# Mutations at the interface of a minibinder and a DUF2493 protein

A helical phenylalanine, lying near an exposed strand edge, distinguishes this site on the DUF2493 domain-containing protein from Hyphomicrobiales. Variants of a 71-residue minibinder were ranked against it, each relative to the best design so far, termed the parent sequence. All structures and binding effects described here were computed rather than measured.

Target sequence: MRVIVCGSGHADYSHLVAFELTQLHKRQPIRVLAHGGGQGVCAAAEEWARLNAVSVVRYPPNWVRLGKKAEAMRNEFMLEDSRPDMVIAFPGGDCTADLVRRALGHRLAVYSVPARDVPQQSRVVQIRKASARQAA

Starting binder: MSEHEKLIDELEELAKTHENSVILFSQVRLSRKLIGDPEKEEIAKARLRKTRSAIKNGKVLDIQVPSLHYN

Predicted starting complex, target first:
């Protein structure tokens, strides 16, 4: 499976990123992880991929050439070029929201991870996501 | 055969067995469209050399929107 990861470049969601990617990888092995570059969620996803021998491709914005349009143009190009099977979106700002909107426009599966605190108690798994346990 | 064409052919061979083959074939296709344009070929050669180096050194691929595509 090929997956795009996106989310905040500022907030430390590293434990949530590792947890969610591990759960996804167990269900459907990730072969390629693509992200937009930068810090925060993308850096955490890349570190997770390195530790799990998952291939990574970065799509950094071209600020020098594209200025204010760099992130939006990168988002559209990344969706086309990486040919993902899905997007996993951690909490983030306007750039994350833009990527999610574009992914939905491409009819891609998007998993939007809720902003919740995954306990640091080395919980091997929350063997259920809250949504996975609800039948209605 | 020009250096540009040799780099394209080399990258195409590397792409056949790479886990990011889909992305690398896309880079091959974009670079072939530039054959016959010396200025754009020089830009494409630089990108192809970086990609080849990343593959050979086991580095993460960095891929940007081609400025020639969106200018």
């Amino acid at each position: 499976m090929r997956v795009i990861v996106c989310g905040s470049g500022h907030a430390d969601y590293s434990h949530l990123v590792a947890f969610e990617l591990t759960q996804l990888h167990k269900r459907q092995p990730i072969r390629v992880l693509a992200h937009g570059g930068g810090q925060g969620v993308c850096a955490a996803a890349e570190e997770w991929a390195r530790l799990n021998a998952v291939s990574v491709v970065r799509y950094p914005p071209n600020w020098v050439r594209l200025g204010k349009k760099a992130e939006a143009m990168r988002n559209e190009f990344m969706l086309e070029d990486s040919r993902p099977d899905m997007v996993i979106a951690f909490p983030g700002g306007d750039c994350t929201a833009d990527l999610v909107r574009r992914a939905l426009g491409h009819r891609l599966a998007v998993y939007s991870v809720p902003a919740r605190d995954v306990p640091q108690q080395s919980r091997v798994v929350q063997i259920r996501k809250a949504s996975a346990r609800q039948a209605a | 055969m020009s250096e540009h064409e040799k780099l394209i052919d080399e990258l195409e061979e590397l792409a056949k067995t790479h886990e990011n083959s889909v992305i690398l074939f896309s880079q091959v296709r974009l670079s072939r469209k530039l054959i016959g344009d010396p200025e754009k070929e020089e830009i494409a050669k630089a990108r192809l050399r970086k990609t080849r180096s990343a593959i050979k050194n086991g580095k993460v691929l960095d891929i940007q929107v081609p400025s020639l595509h969106y200018n």

In the starting model, binder loop residues L61 and I63 formed backbone hydrogen bonds with target strand residue R58, while binder V65 and P66 lay against the target phenylalanine, F77. The binder's second helix met target D81, S82 and R83.

## V60D, P66V and S67Q

These mutations were evaluated together, and the predicted effect on binding was unfavorable. Binder V60 had covered target V56, V57 and R58, with P66 against target F77 and S67 against R65. Aspartate may suit that partly nonpolar strand poorly, but no reliable pose was available to check this.

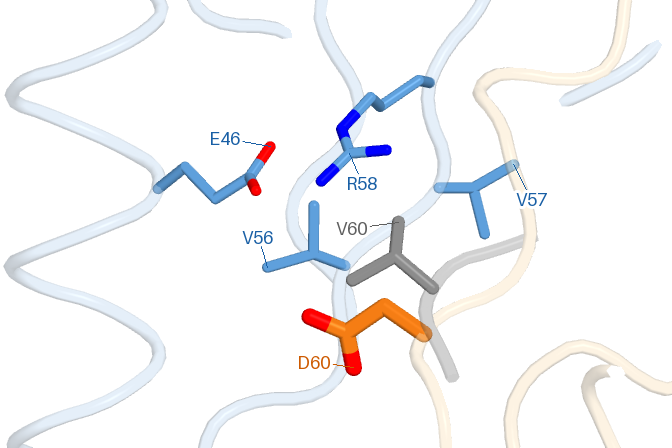
V60D overlaid on the parent pose near target E46, V56, V57 and R58, with the old side chain gray, the new orange and target residues blue. Only one of the repeated predictions is pictured each time, with dashes for its possible hydrogen bonds; the description keeps to bonds found in a majority of the models.

## I23M, L61Q and D62V

Compared with the parent sequence, this candidate lost predicted affinity. Binder I23 and L61 had both touched target V57, and D62 had formed a salt bridge with target R58. Valine cannot preserve that bridge, although the new geometry was uncertain.

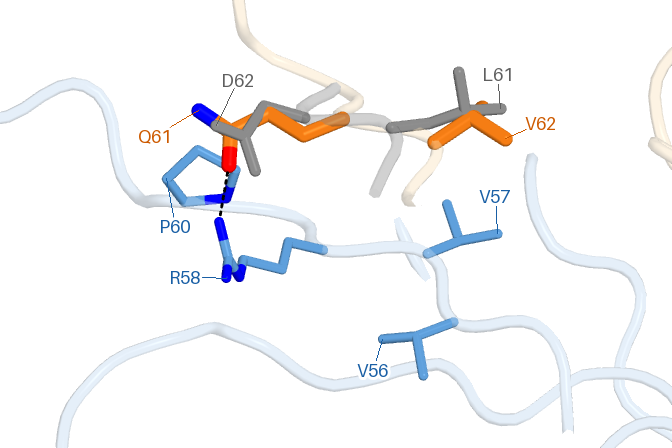
L61Q and D62V beside target V56, V57, R58 and P60.

## E19S and L61Y

In short, binding was predicted to worsen. Binder loop residue E19 had rested on target S55, and L61 on target V57. Tyrosine might crowd the strand, but the candidate could not be placed with confidence.

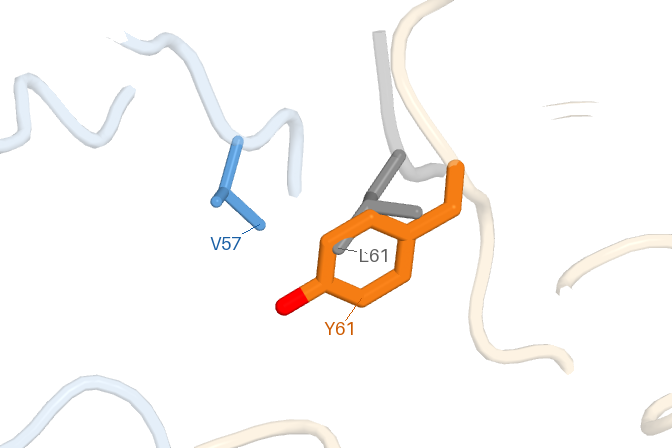
L61Y overlaid on the parent pose beside target V57.

## N20Q, P66I and S67Q

Following these mutations, the modelled complex was less stable. Binder loop residue N20 had hydrogen-bonded to target S55 while touching V32 and V57. Lengthening it, or removing the rigid proline beside target F77, could have disturbed the fit; the new contacts remained unresolved.

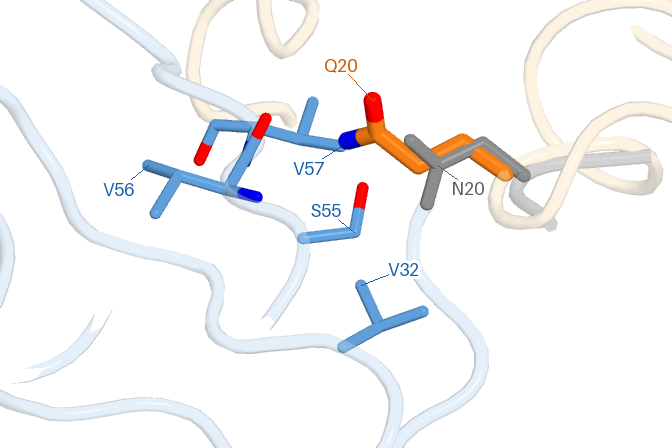
N20Q overlaid on the parent pose near target V32, S55, V56 and V57.

## E19R and L61F

When this pair was introduced, the predicted complex was weaker. It reversed a binder charge beside target S55 and replaced the leucine on target V57 with an aromatic ring. No dependable pose emerged to explain the loss.

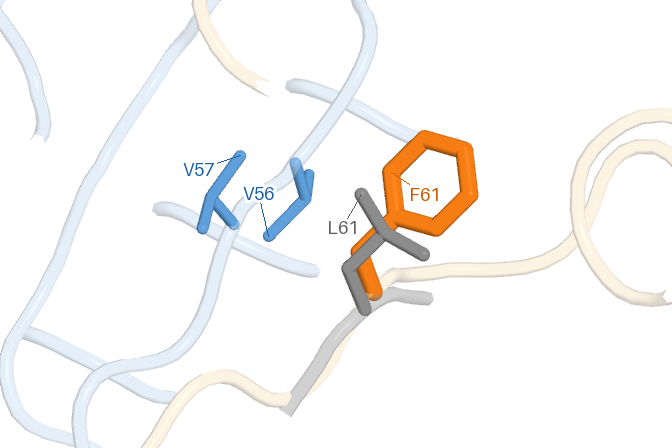
L61F beside target V56 and V57.

## L61Q and Y70H

Predicted binding was impaired in this candidate. Binder L61 had contacted target V57, and Y70, near the binder's C terminus, target M73. More polar replacements plausibly suited these hydrophobic partners less well, though their placement was uncertain.

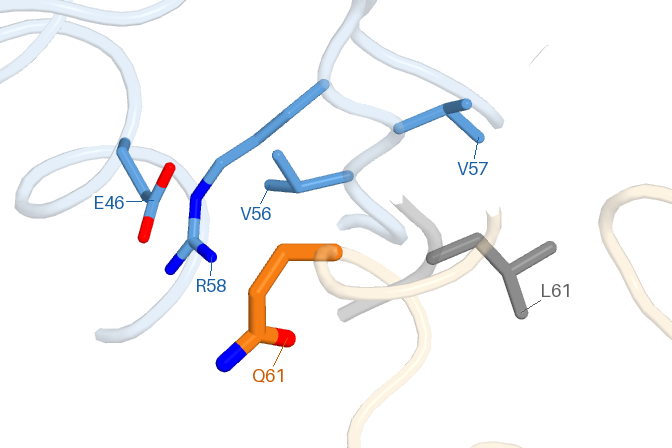
L61Q overlaid on the parent pose near target E46, V56, V57 and R58.

## N20L and D62Y

The computed verdict on this pair was unfavorable. Leucine lacks the amide with which binder N20 could bond to target S55, and tyrosine lacks the charge that paired D62 with target R58. Either loss may have mattered, but no trustworthy pose was obtained.

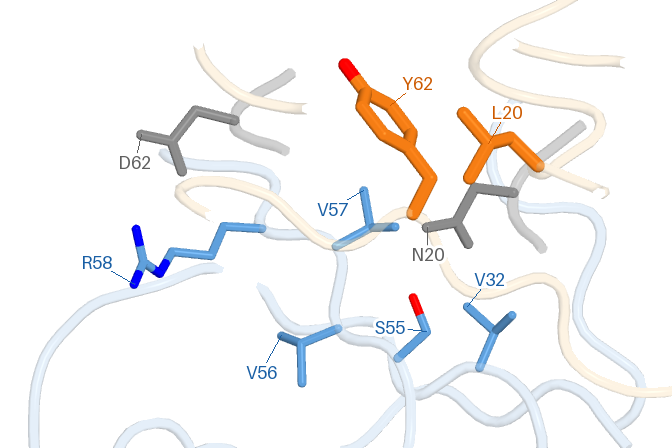
D62Y and N20L overlaid on the parent pose near target V32 and S55 through R58.

## E19D, I23L and Y70T

Relative to the parent sequence, expected affinity fell. The mutations shortened the binder side chains facing target S55 and M73 and altered the branching against target V57, D81 and S82. Packing may have suffered, although the model was too uncertain to show it.

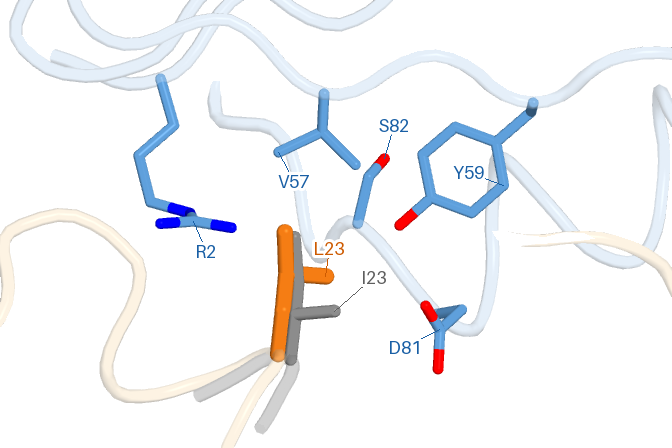
I23L among target R2, V57, Y59, D81 and S82.

## E19F and L61R

The prediction, in brief, was poorer binding. An aromatic ring replaced the binder glutamate at target S55, and arginine replaced the leucine at target V57. A positive charge there, close to target R58, could be costly, but no clear binding mode emerged.

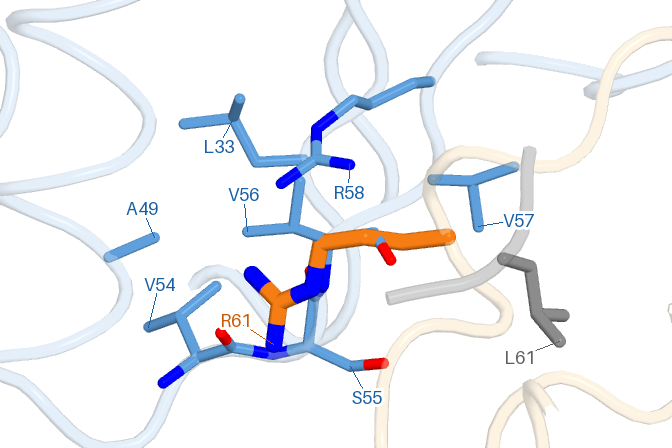
L61R overlaid on the parent pose near target L33, A49 and V54 through R58.

## E19K, V60P and D62E

After these mutations, the modelled complex was more stable. Binder K19 kept the contact with target S55 and added a hydrogen bond to the backbone of target A53. Binder P60 still touched target V56 and R58, but no longer V57. Binder E62 retained the salt bridge to R58 and also reached target P60.

Binder L61 gained a backbone hydrogen bond with target V56. Proline may have stiffened the loop in a shape suited to strand pairing, although no mutation was tested alone. This candidate became the parent sequence.

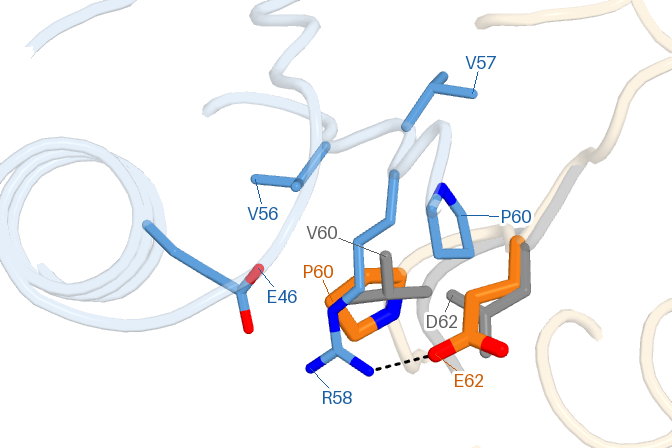
V60P and D62E beside target E46, V56, V57, R58 and P60.

## K19E and L30R

With this pair introduced, the predicted complex was far tighter. Binder L30, in the second helix, had made no persistent target contact, whereas R30 lay against target F77 and formed a salt bridge with D81. Restoring binder E19 gave up the bond to target A53 but kept the S55 contact. Binder H69 also gained contact with target M73, while I63 left target V57.

Arginine can both cover an aromatic ring and pair with a carboxylate, making it a plausible contributor, though its effect was not isolated. Both mutations were carried into the parent sequence.

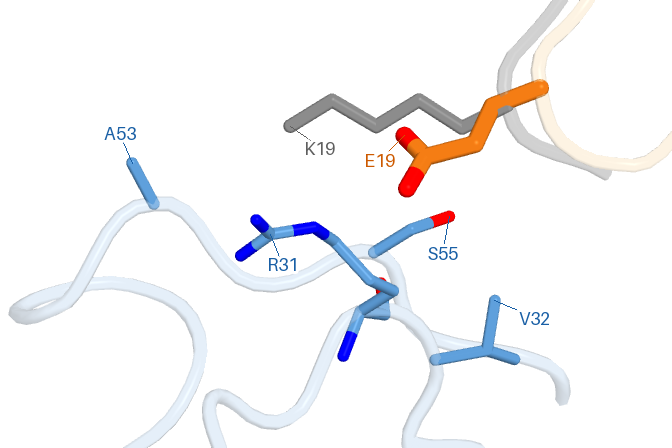
K19E near target R31, V32, A53 and S55.

## E19S, L61P and E62D

Computed binding was severely impaired. Binder E19 had touched target S55 and E62 target R58, while the L61 backbone had bonded to target V56 and R58. Proline lacks an amide hydrogen and probably disrupted that pairing, though there was no reliable pose to confirm it.

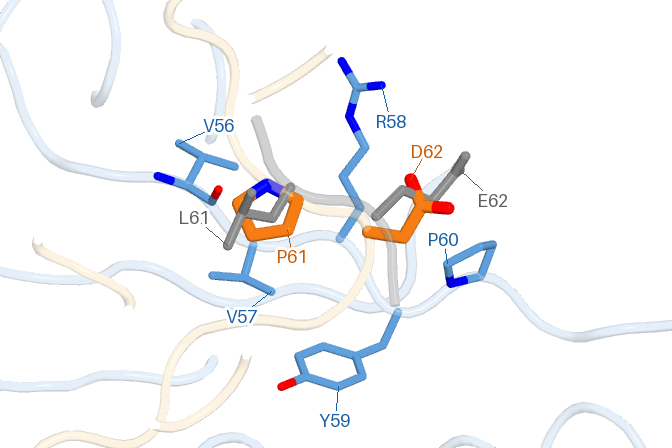
E62D and L61P overlaid on the parent pose along target V56 through P60.

## I23Q and P60K

This pair was predicted to be strongly unfavorable. Binder I23 had nestled against target V57 and S82, and binder P60 against target V56 and R58. Flexible polar replacements may have sacrificed both packing and loop rigidity, but their positions could not be established.

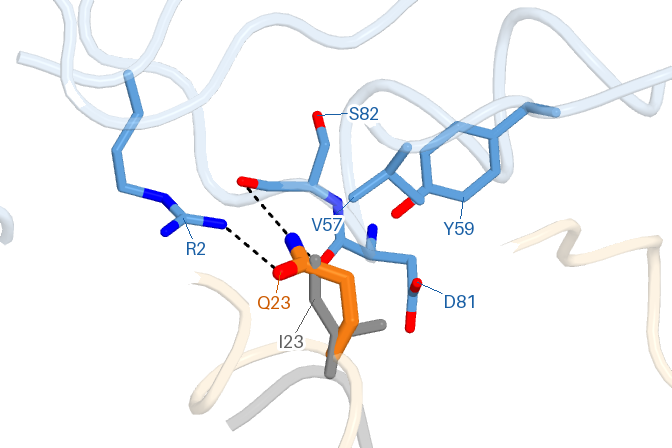
I23Q among target R2, V57, Y59, D81 and S82.

## L24I, E62D and H69F

Compared with the parent sequence, predicted affinity was essentially unchanged. Binder position 24, in the second helix, made no lasting target contact before or after. Where E62 had only leaned on target R58, D62 formed a salt bridge, but it also approached the like-charged target E46. Binder position 69 exchanged target M73 for F77.

The pose shifted: binder N20 reached target R31 and V22 target R2, while binder P60 and L61 lost packing along the strand. Gains and losses may have cancelled, and the parent sequence was retained.

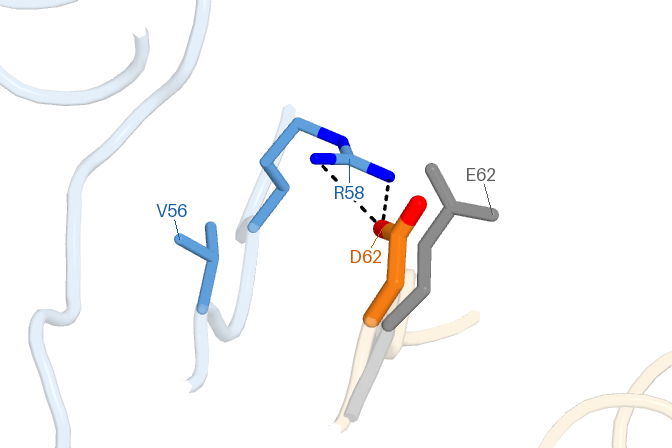
E62D beside target V56 and R58, with the old binder overlaid on the new pose.

## N20W, I23A and Y70L

In short, much worse binding was expected. Binder W20 touched target S55 but lacked asparagine's hydrogen bond and its contact with target V32. Binder A23 lost target V57 and S82 and only grazed Y59. Binder L70 met target M73, whereas tyrosine had bonded to target N62 and lain against R65 and L66. Any of these losses could have contributed.

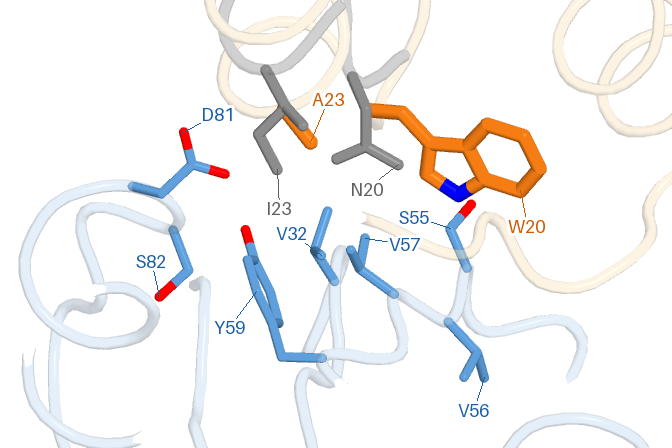
N20W and I23A near target V32, S55, V57, Y59, D81 and S82.

## I63W and V65I

Following these mutations, the modelled complex was far less stable. Binder I63 had contacted target Y59 and F77, and V65 target L66, M73, R74 and F77. In a shifted pose, W63 paired with the backbone of target V56 and R58, while I65 moved onto target V57 and Y59 and bonded to R58. Both left F77, suggesting that the added bulk displaced the loop along the strand.

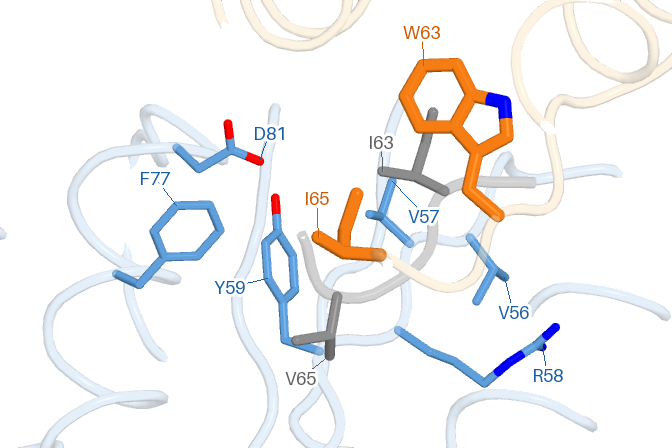
I63W and V65I near target V56 through Y59, F77 and D81, with the old binder overlaid on the new pose.

## N20L, E39L and P60M

Predicted binding was greatly impaired. Binder L20 touched target V32, S55 and V57 but lost the hydrogen bond to S55. In the binder's third helix, E39L removed a marginal contact with target R65. Binder M60 kept proline's partners, though not its rigidity.

Elsewhere, binder H69 left target M73 and Y70 lost its bond to target N62. New contacts from binder Q27 to target D81 and from I63 to target V57 apparently did not compensate.

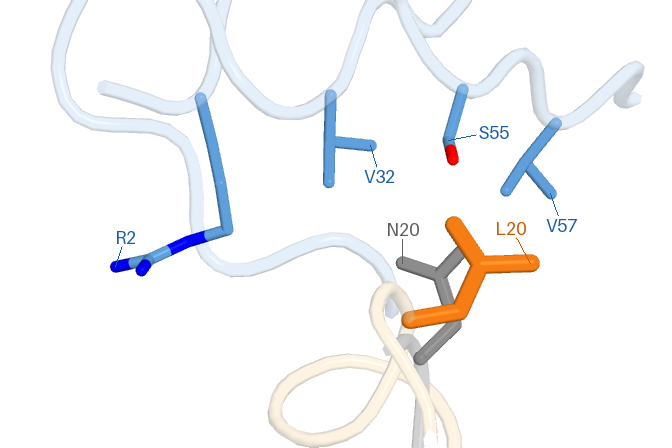
N20L near target R2, V32, S55 and V57.

## The final design and the preferences of the site

The best design was the K19E and L30R candidate, which differed from the start by L30R, V60P and D62E and was predicted to bind far better.

Final binder: MSEHEKLIDELEELAKTHENSVILFSQVRRSRKLIGDPEKEEIAKARLRKTRSAIKNGKPLEIQVPSLHYN

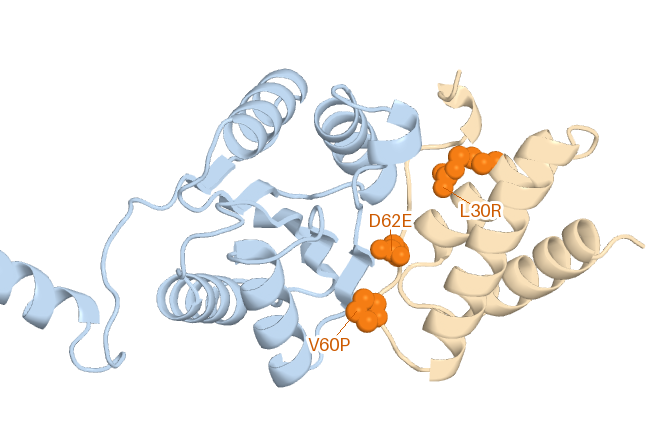
The final complex, with the target pale blue, the binder pale orange and side chains differing from the start as orange spheres.

The predictions favored a binder loop paired through L61 and I63 with the backbone of target V56 and R58, with proline at binder position 60 and an acidic residue at 62. They favored aliphatic side chains of particular sizes: binder I23 and L61 on target V57, and I63 and V65 around target F77. The preferred design also placed binder R30 against target F77 and D81, and hydrogen-bonded N20 to target S55 and Y70 to target N62.

Candidates fared worse when they replaced binder N20 or I23, put aromatic, polar, charged or proline residues at 61, or enlarged 63 and 65 together. Because every candidate combined mutations, these preferences remain inferences for any single position.